Interviewer: The target is recombination protein uvsY: MRLEDLQEELKKDVFIDSTKLQYEAANNVMLYSKWLNKHSSIKKEMLRIEAQKKVALKARLDYYSGRGDGDEFSMDRYEKSEMKTVLSADKDVLKVDTSLQYWGILLDFCSGALDAIKSRGFAIKHIQDMRAFEAGK

The starting minibinder is: GREELRERRGDLMEEMEEARLVMKLVKRALRLLREFKASGNASDEVDEEIAGSEALMAELKRNYAEAEAEYKEVEAALAS

Backbone model:
Amino acid sequence: MRLEDLQEELKKDVFIDSTKLQYEAANNVMLYSKWLNKHSSIKKEMLRIEAQKKVALKARLDYYSGRGDGDEFSMDRYEKSEMKTVLSADKDVLKVDTSLQYWGILLDFCSGALDAIKSRGFAIKHIQDMRAFEAGK
Amino acid sequence: GREELRERRGDLMEEMEEARLVMKLVKRALRLLREFKASGNASDEVDEEIAGSEALMAELKRNYAEAEAEYKEVEAALAS
Repeated sequence: MRLEDLQEELKKDVFIDSTKLQYEAANNVMLYSKWLNKHSSIKKEMLRIEAQKKVALKARLDYYSGRGDGDEFSMDRYEKSEMKTVLSADKDVLKVDTSLQYWGILLDFCSGALDAIKSRGFAIKHIQDMRAFEAGK
Repeated sequence: GREELRERRGDLMEEMEEARLVMKLVKRALRLLREFKASGNASDEVDEEIAGSEALMAELKRNYAEAEAEYKEVEAALAS
């Protein structure tokens, strides 16, 4: 899933063909459901990555403390007061945080897209109401 | 006729609003991508995402400007 694809899809989705308002109103429910599914899928992936972060933090803490069930230990021993700084710079932890940050950008966009599709629904209703009023209905 | 001009004016207002909403979101996404790159996450894929967002923003700005220009013409015609 890429941000550019989401952006192009939203640009297409916000369009209202004013000659087909009844169709556009019915389709707005489908569009909202589609973006809600995208949002939910991204959130599910981010929760999985957050769990990975906890596992990575524990593994690296064990490594830097000279403890663990594995075959590898840090050649250096770090004091308890240094451990926060050492973990914050750990490559494996940073990779997980980087991935989580990018997925967060995708989630932020989908949250905005849901609001845009909701606004689209209100716009369609408003156009329909104005046309019915002008037609004497 | 004047009724067609009023309908066109409404359609143009909606086109501008649609473009504005997407531009707001693309602009926010661009800021977040640039911050992401600046924090040490430079890659060809991030550069492609930034370039794509910039191209889309430019397209949306052109579409908005065209709709705005036509909107002003329709407004002038309705005022006469």

Designer: Every structure and change in binding here is predicted, not measured.

Interviewer: Binder E18 touches target V14 and F15 and hydrogen-bonds to the I16 backbone, while L25 rests on target F109 and G112. Is E18V+L25R likely to harm binding?

Designer: Yes, likely very harmful. No reliable pose emerges, perhaps because arginine brings charge into a nonpolar patch.

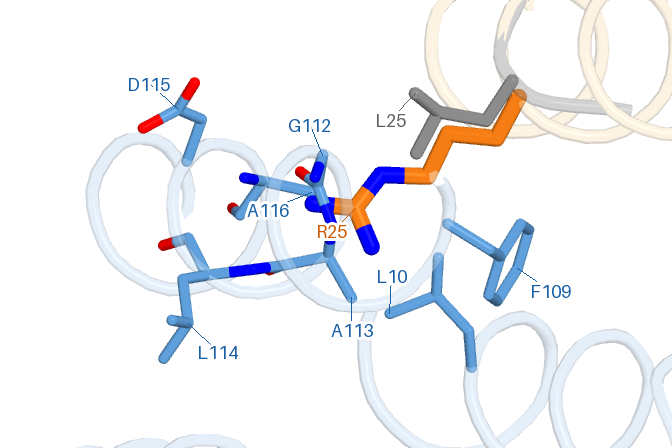
L25R on the baseline pose near target F109 and G112, with the old side chain gray, the new orange and target residues blue. Each close-up shows one of several predicted models, with close polar atoms joined by dashes; the text counts only contacts that most of the models share.

Interviewer: Binder R28 pairs with target D108. E49 pairs with target R2 and hydrogen-bonds to Y102 and the L3 and E4 backbone. What is expected of R28K+E49I?

Designer: Probably much diminished binding, with no dependable placement. Disturbing two polar attachments together may be responsible.

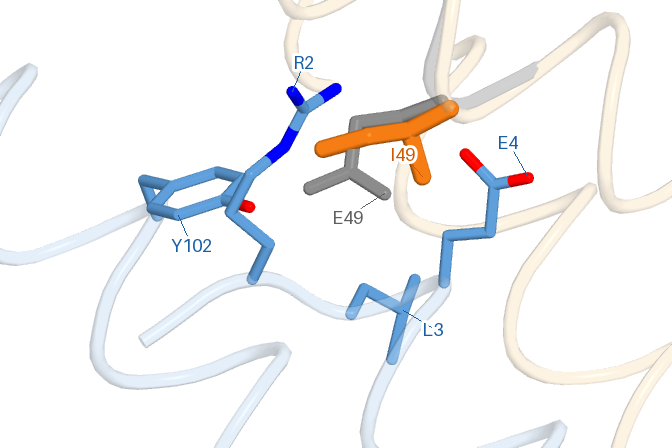
E49I on the baseline pose near target R2 and Y102.

Interviewer: Binder L32 lies against target I105 and D108, and E59 pairs with target K11. Would L32W+E59Q compromise the hold?

Designer: Likely, and severely. The pose is uncertain, but tryptophan may be too bulky against the target helix.

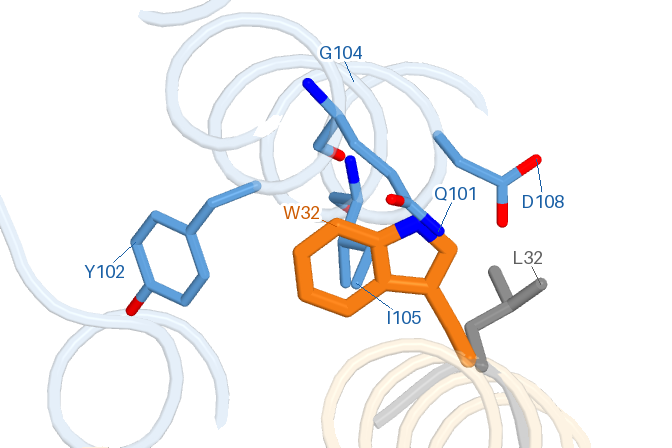
L32W on the baseline pose near target I105 and D108.

Interviewer: Binder F36 nestles among target T98, Q101, Y102 and I105, and L56 meets target Q7 and K11. Should F36L+L56D go into affinity maturation?

Designer: No, predicted binding falls sharply. The binder relocates, putting L36 on target M30 and D56 by target S41 and K44. Reduced nonpolar packing plausibly costs it the original site.

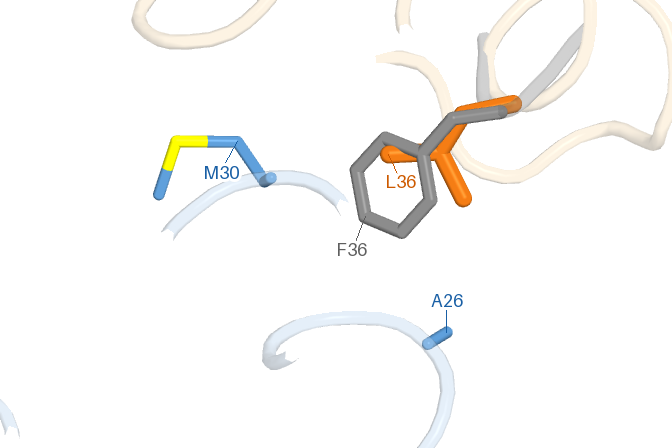
F36L near target A26 and M30, with the baseline laid onto the mutant's pose.

Interviewer: L25I+L33A+F36N+E49F changes three contacts already described, plus L33, which touches target L3. Does it weaken binding?

Designer: Yes, greatly, in the prediction. No convincing pose appears. Shrinking binder residues 33 and 36 may remove too much hydrophobic surface.

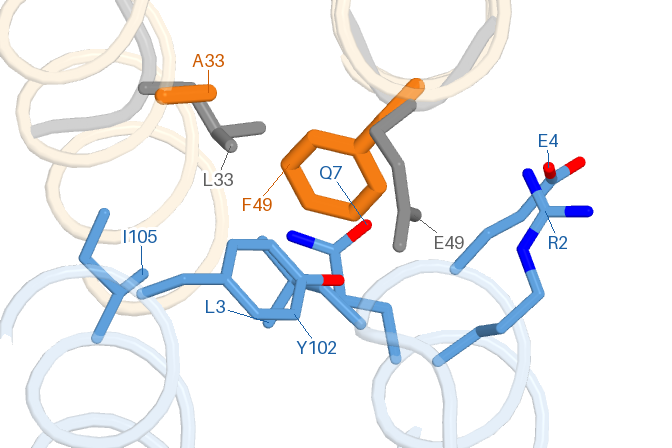
E49F and L33A on the baseline pose near target L3 and Y102.

Interviewer: Binder loop residue N41 hydrogen-bonds to target T98, and L56 lies on target Q7 and K11. Is N41L+L56Q likely to be harmful?

Designer: Yes, likely very harmful. L41 finds no steady partner, Q56 grazes target L36, N37 and S40, and contacts with target R2, L3 and D108 are lost. The binder apparently slips out of position.

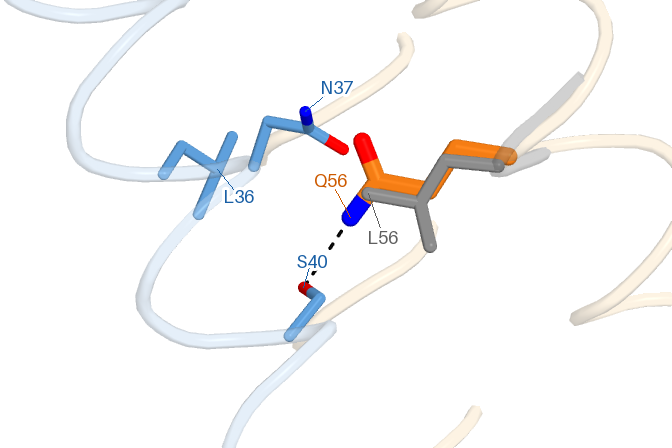
L56Q near target L36, N37 and S40, with the baseline laid onto the mutant's pose.

Interviewer: Binder A29 touches target L3, E48 and E49 pair with target R2, and S53 hydrogen-bonds to target Q7. What should we expect from A29Y+E48K+E49K+S53T?

Designer: Probably far weaker binding, without a trustworthy pose. The lysines could repel target R2, and tyrosine could crowd alanine's space.

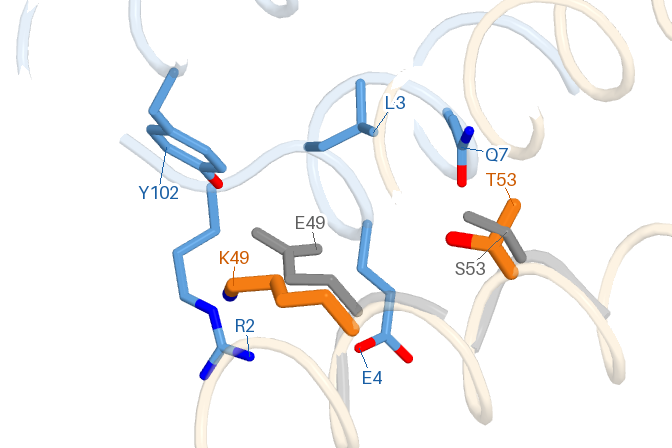
E49K and S53T on the baseline pose near target R2 and Q7.

Interviewer: Binder R28, L32 and L33 cover target D108, I105 and L3, while G52 skims target E4. Would R28H+L32H+L33F+G52Q loosen the hold?

Designer: Likely, by a lot. Placement is unresolved, though the mostly neutral histidines may poorly replace a salt bridge and a greasy contact.

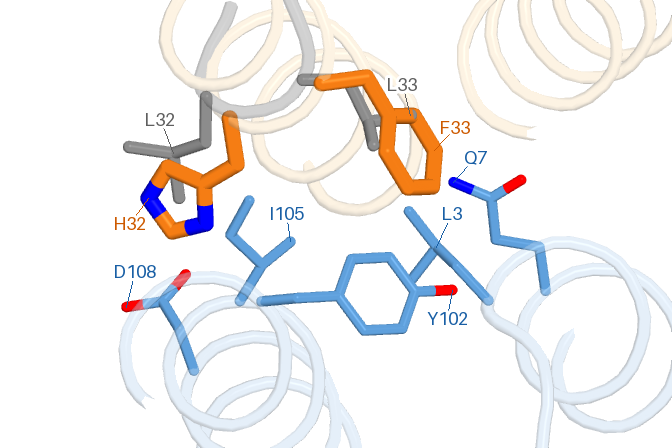
L33F and L32H on the baseline pose near target L3, I105 and D108.

Interviewer: Binder A29 and L33 share target L3, L60 touches target K11, and E45 has no steady partner. Is A29D+L33Q+E45K+L60S worth carrying forward?

Designer: No, it seems to undermine modelled binding badly, so the start remains the baseline. There is no clear pose, possibly because three nonpolar contact residues turn polar.

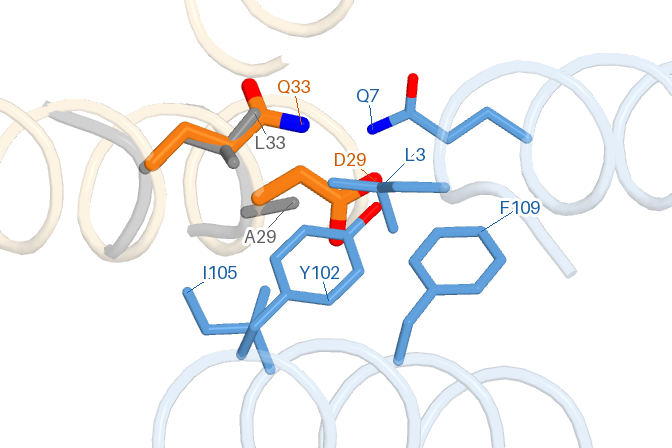
A29D and L33Q on the baseline pose near target L3 and I105.

Interviewer: L25V+F36Y+N41R+E49D alters the residues on target F109, Y102, T98 and R2. Does it weaken binding?

Designer: No, predicted binding strengthens greatly, and this mutant becomes the baseline. V25 adds target L10, Y36 hydrogen-bonds to the target's T98 backbone, R41 reaches target L94, and D49 keeps target R2 and Y102. Binder L21 and L33 gain packing, while A29 and L56 lose some. Shorter side chains at 25 and 49 may let the helices settle better, but no single swap can take the credit.

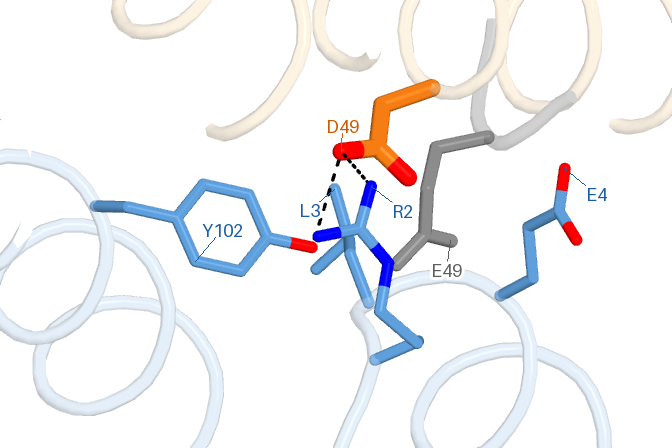
E49D near target R2, L3, E4 and Y102.

Interviewer: Binder E14 lies on target I16 and I127, and Y36 has that backbone hydrogen bond. Is E14L+Y36F likely to hurt?

Designer: No, likely beneficial, and it becomes the baseline. L14 adds target A123, F36 keeps the ring's packing, and binder R9 and D11 gain salt bridges to target E134 and R131. Leucine plausibly suits that nonpolar patch better than glutamate, although the swaps come together.

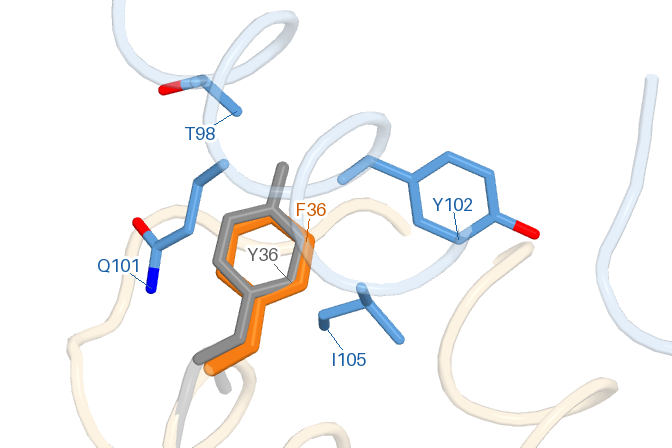
Y36F among target T98, Q101, Y102 and I105.

Interviewer: Binder R41 now only brushes the target around T98, and D49 engages target R2, L3 and Y102. What is the expected outcome of R41Y+D49V?

Designer: Probably unchanged binding, so the baseline stays. Y41 hydrogen-bonds to target D97 and touches T98, while V49 meets target L3 and E4. These contacts may offset the lost salt bridge.

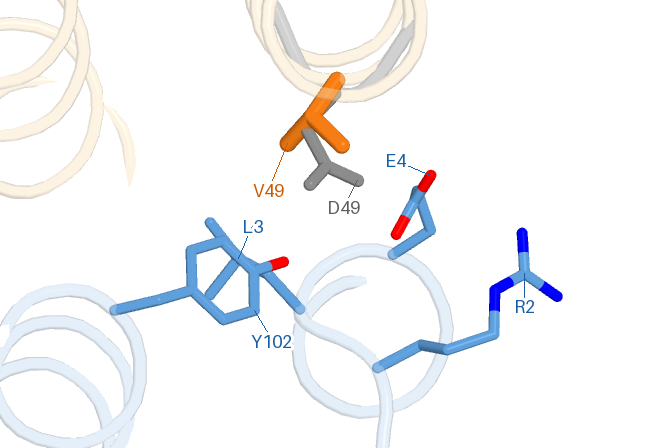
D49V near target R2, L3, E4 and Y102.

Interviewer: Binder D11 hydrogen-bonds to target S18 and pairs with R131, as D49 pairs with target R2. Would D11E+D49F compromise the hold?

Designer: Unlikely; it probably stays the same, and the baseline stands. E11 just grazes target S18, and F49 leans on target Y102. Neither salt bridge appears essential in this background.

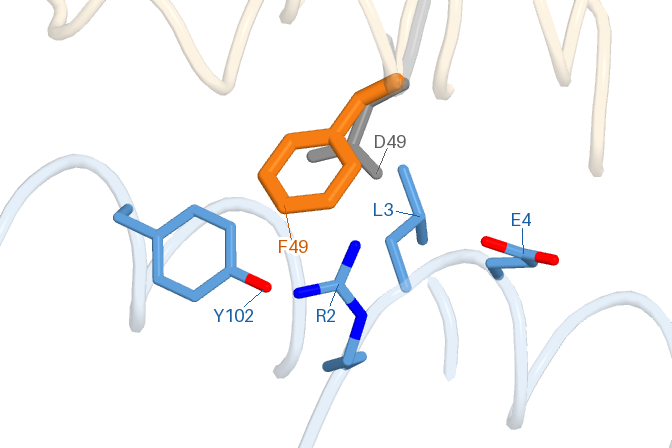
D49F near target R2 and Y102.

Interviewer: Binder R6 touches target E134, and E18 contacts target V14, F15 and I16. Should R6K+E18Y go into maturation?

Designer: Optional; predicted binding seems unaffected, so the baseline is kept. K6 scarcely reaches target E134. Y18 still covers target V14 and F15 and hydrogen-bonds to the K11 backbone instead of I16, perhaps an even trade.

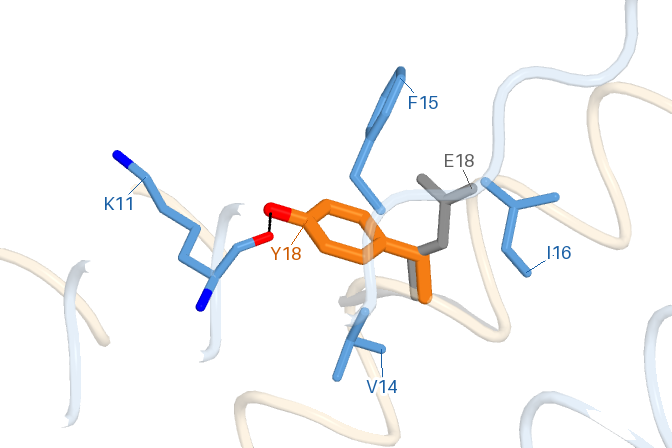
E18Y near target K11, V14, F15 and I16.

Interviewer: Binder M13 touches target M130, V22 touches target V14, and L14 and F36 fill the patches around target I127 and Y102. Does M13K+L14E+V22I+F36Y weaken binding?

Designer: Yes, the computed loss is large. K13 only skims target H126 and E14 loses target A123, although I22 adds target K11 and Y36 regains its hydrogen bond. Charging two neighboring hydrophobic positions is a plausible cause.

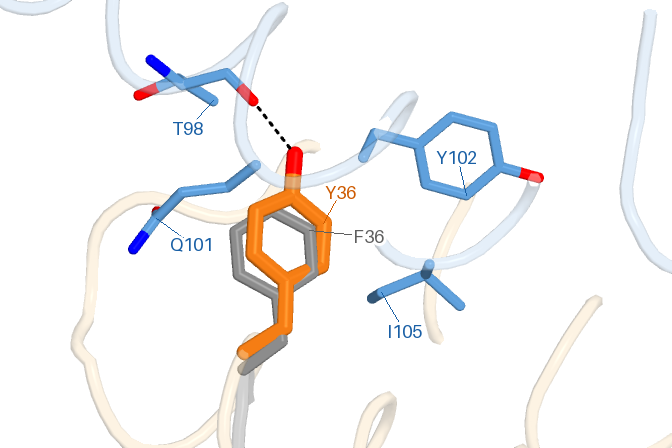
F36Y among target T98, Q101, Y102 and I105.

Interviewer: L14E+L21A+L32K+F36N changes those two patches again, plus L21 on target A116, S119 and R120, and L32 on target I105 and D108. Is it likely to be harmful?

Designer: Yes, likely very harmful. K32 gains a salt bridge to target D108, but A21 and N36 hardly reach the target, and E14 again loses target A123. One charge pair apparently cannot repay so much lost packing.

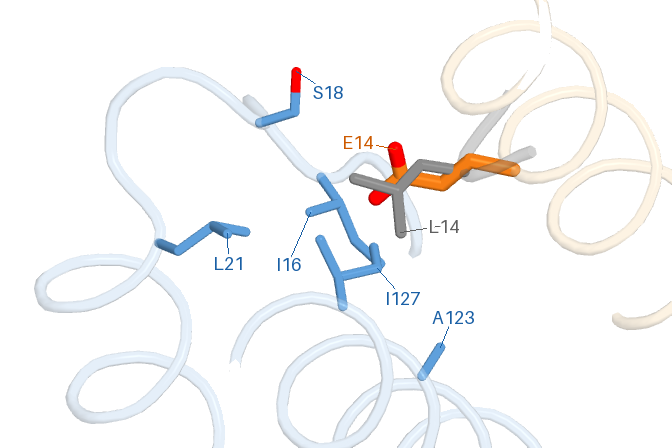
L14E near target I16, A123 and I127.

Interviewer: Which design comes out best?

Designer: The baseline carrying E14L+L25V+N41R+E49D, predicted to bind far better than the start: GREELRERRGDLMLEMEEARLVMKVVKRALRLLREFKASGRASDEVDEDIAGSEALMAELKRNYAEAEAEYKEVEAALAS

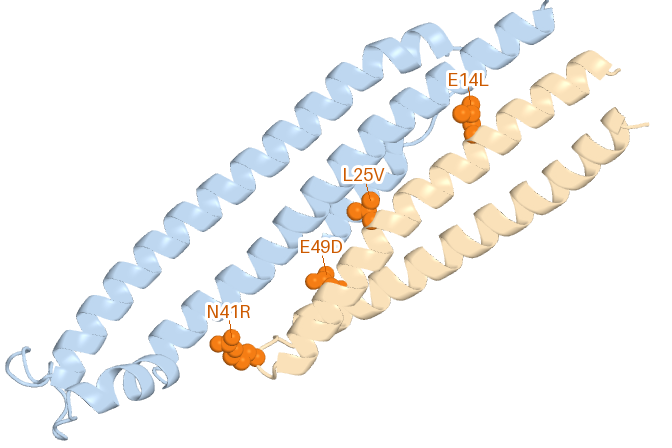
The final complex, with the target pale blue, the binder pale orange and side chains that differ from the start as orange spheres.

Interviewer: What does this target want from a binder?

Designer: The predictions favor a hydrophobic stripe along the binder's first helix: leucine at 14 against target I16, A123 and I127, valine at 25 by target F109, leucines at 32 and 33 on target I105, and an aromatic ring at 36 by target Y102. Binder M13, L21 and L56 extend the packing, and R28 complements target D108.

Binder positions 6, 11, 18, 41 and 49 look more tolerant, with 49 accepting aspartate, valine or phenylalanine in the improved background. The predictions disfavor charge in the stripe, losing the ring at 36, extra bulk at 32 and lysines facing target R2. Since every mutant combines swaps, these preferences remain inferences.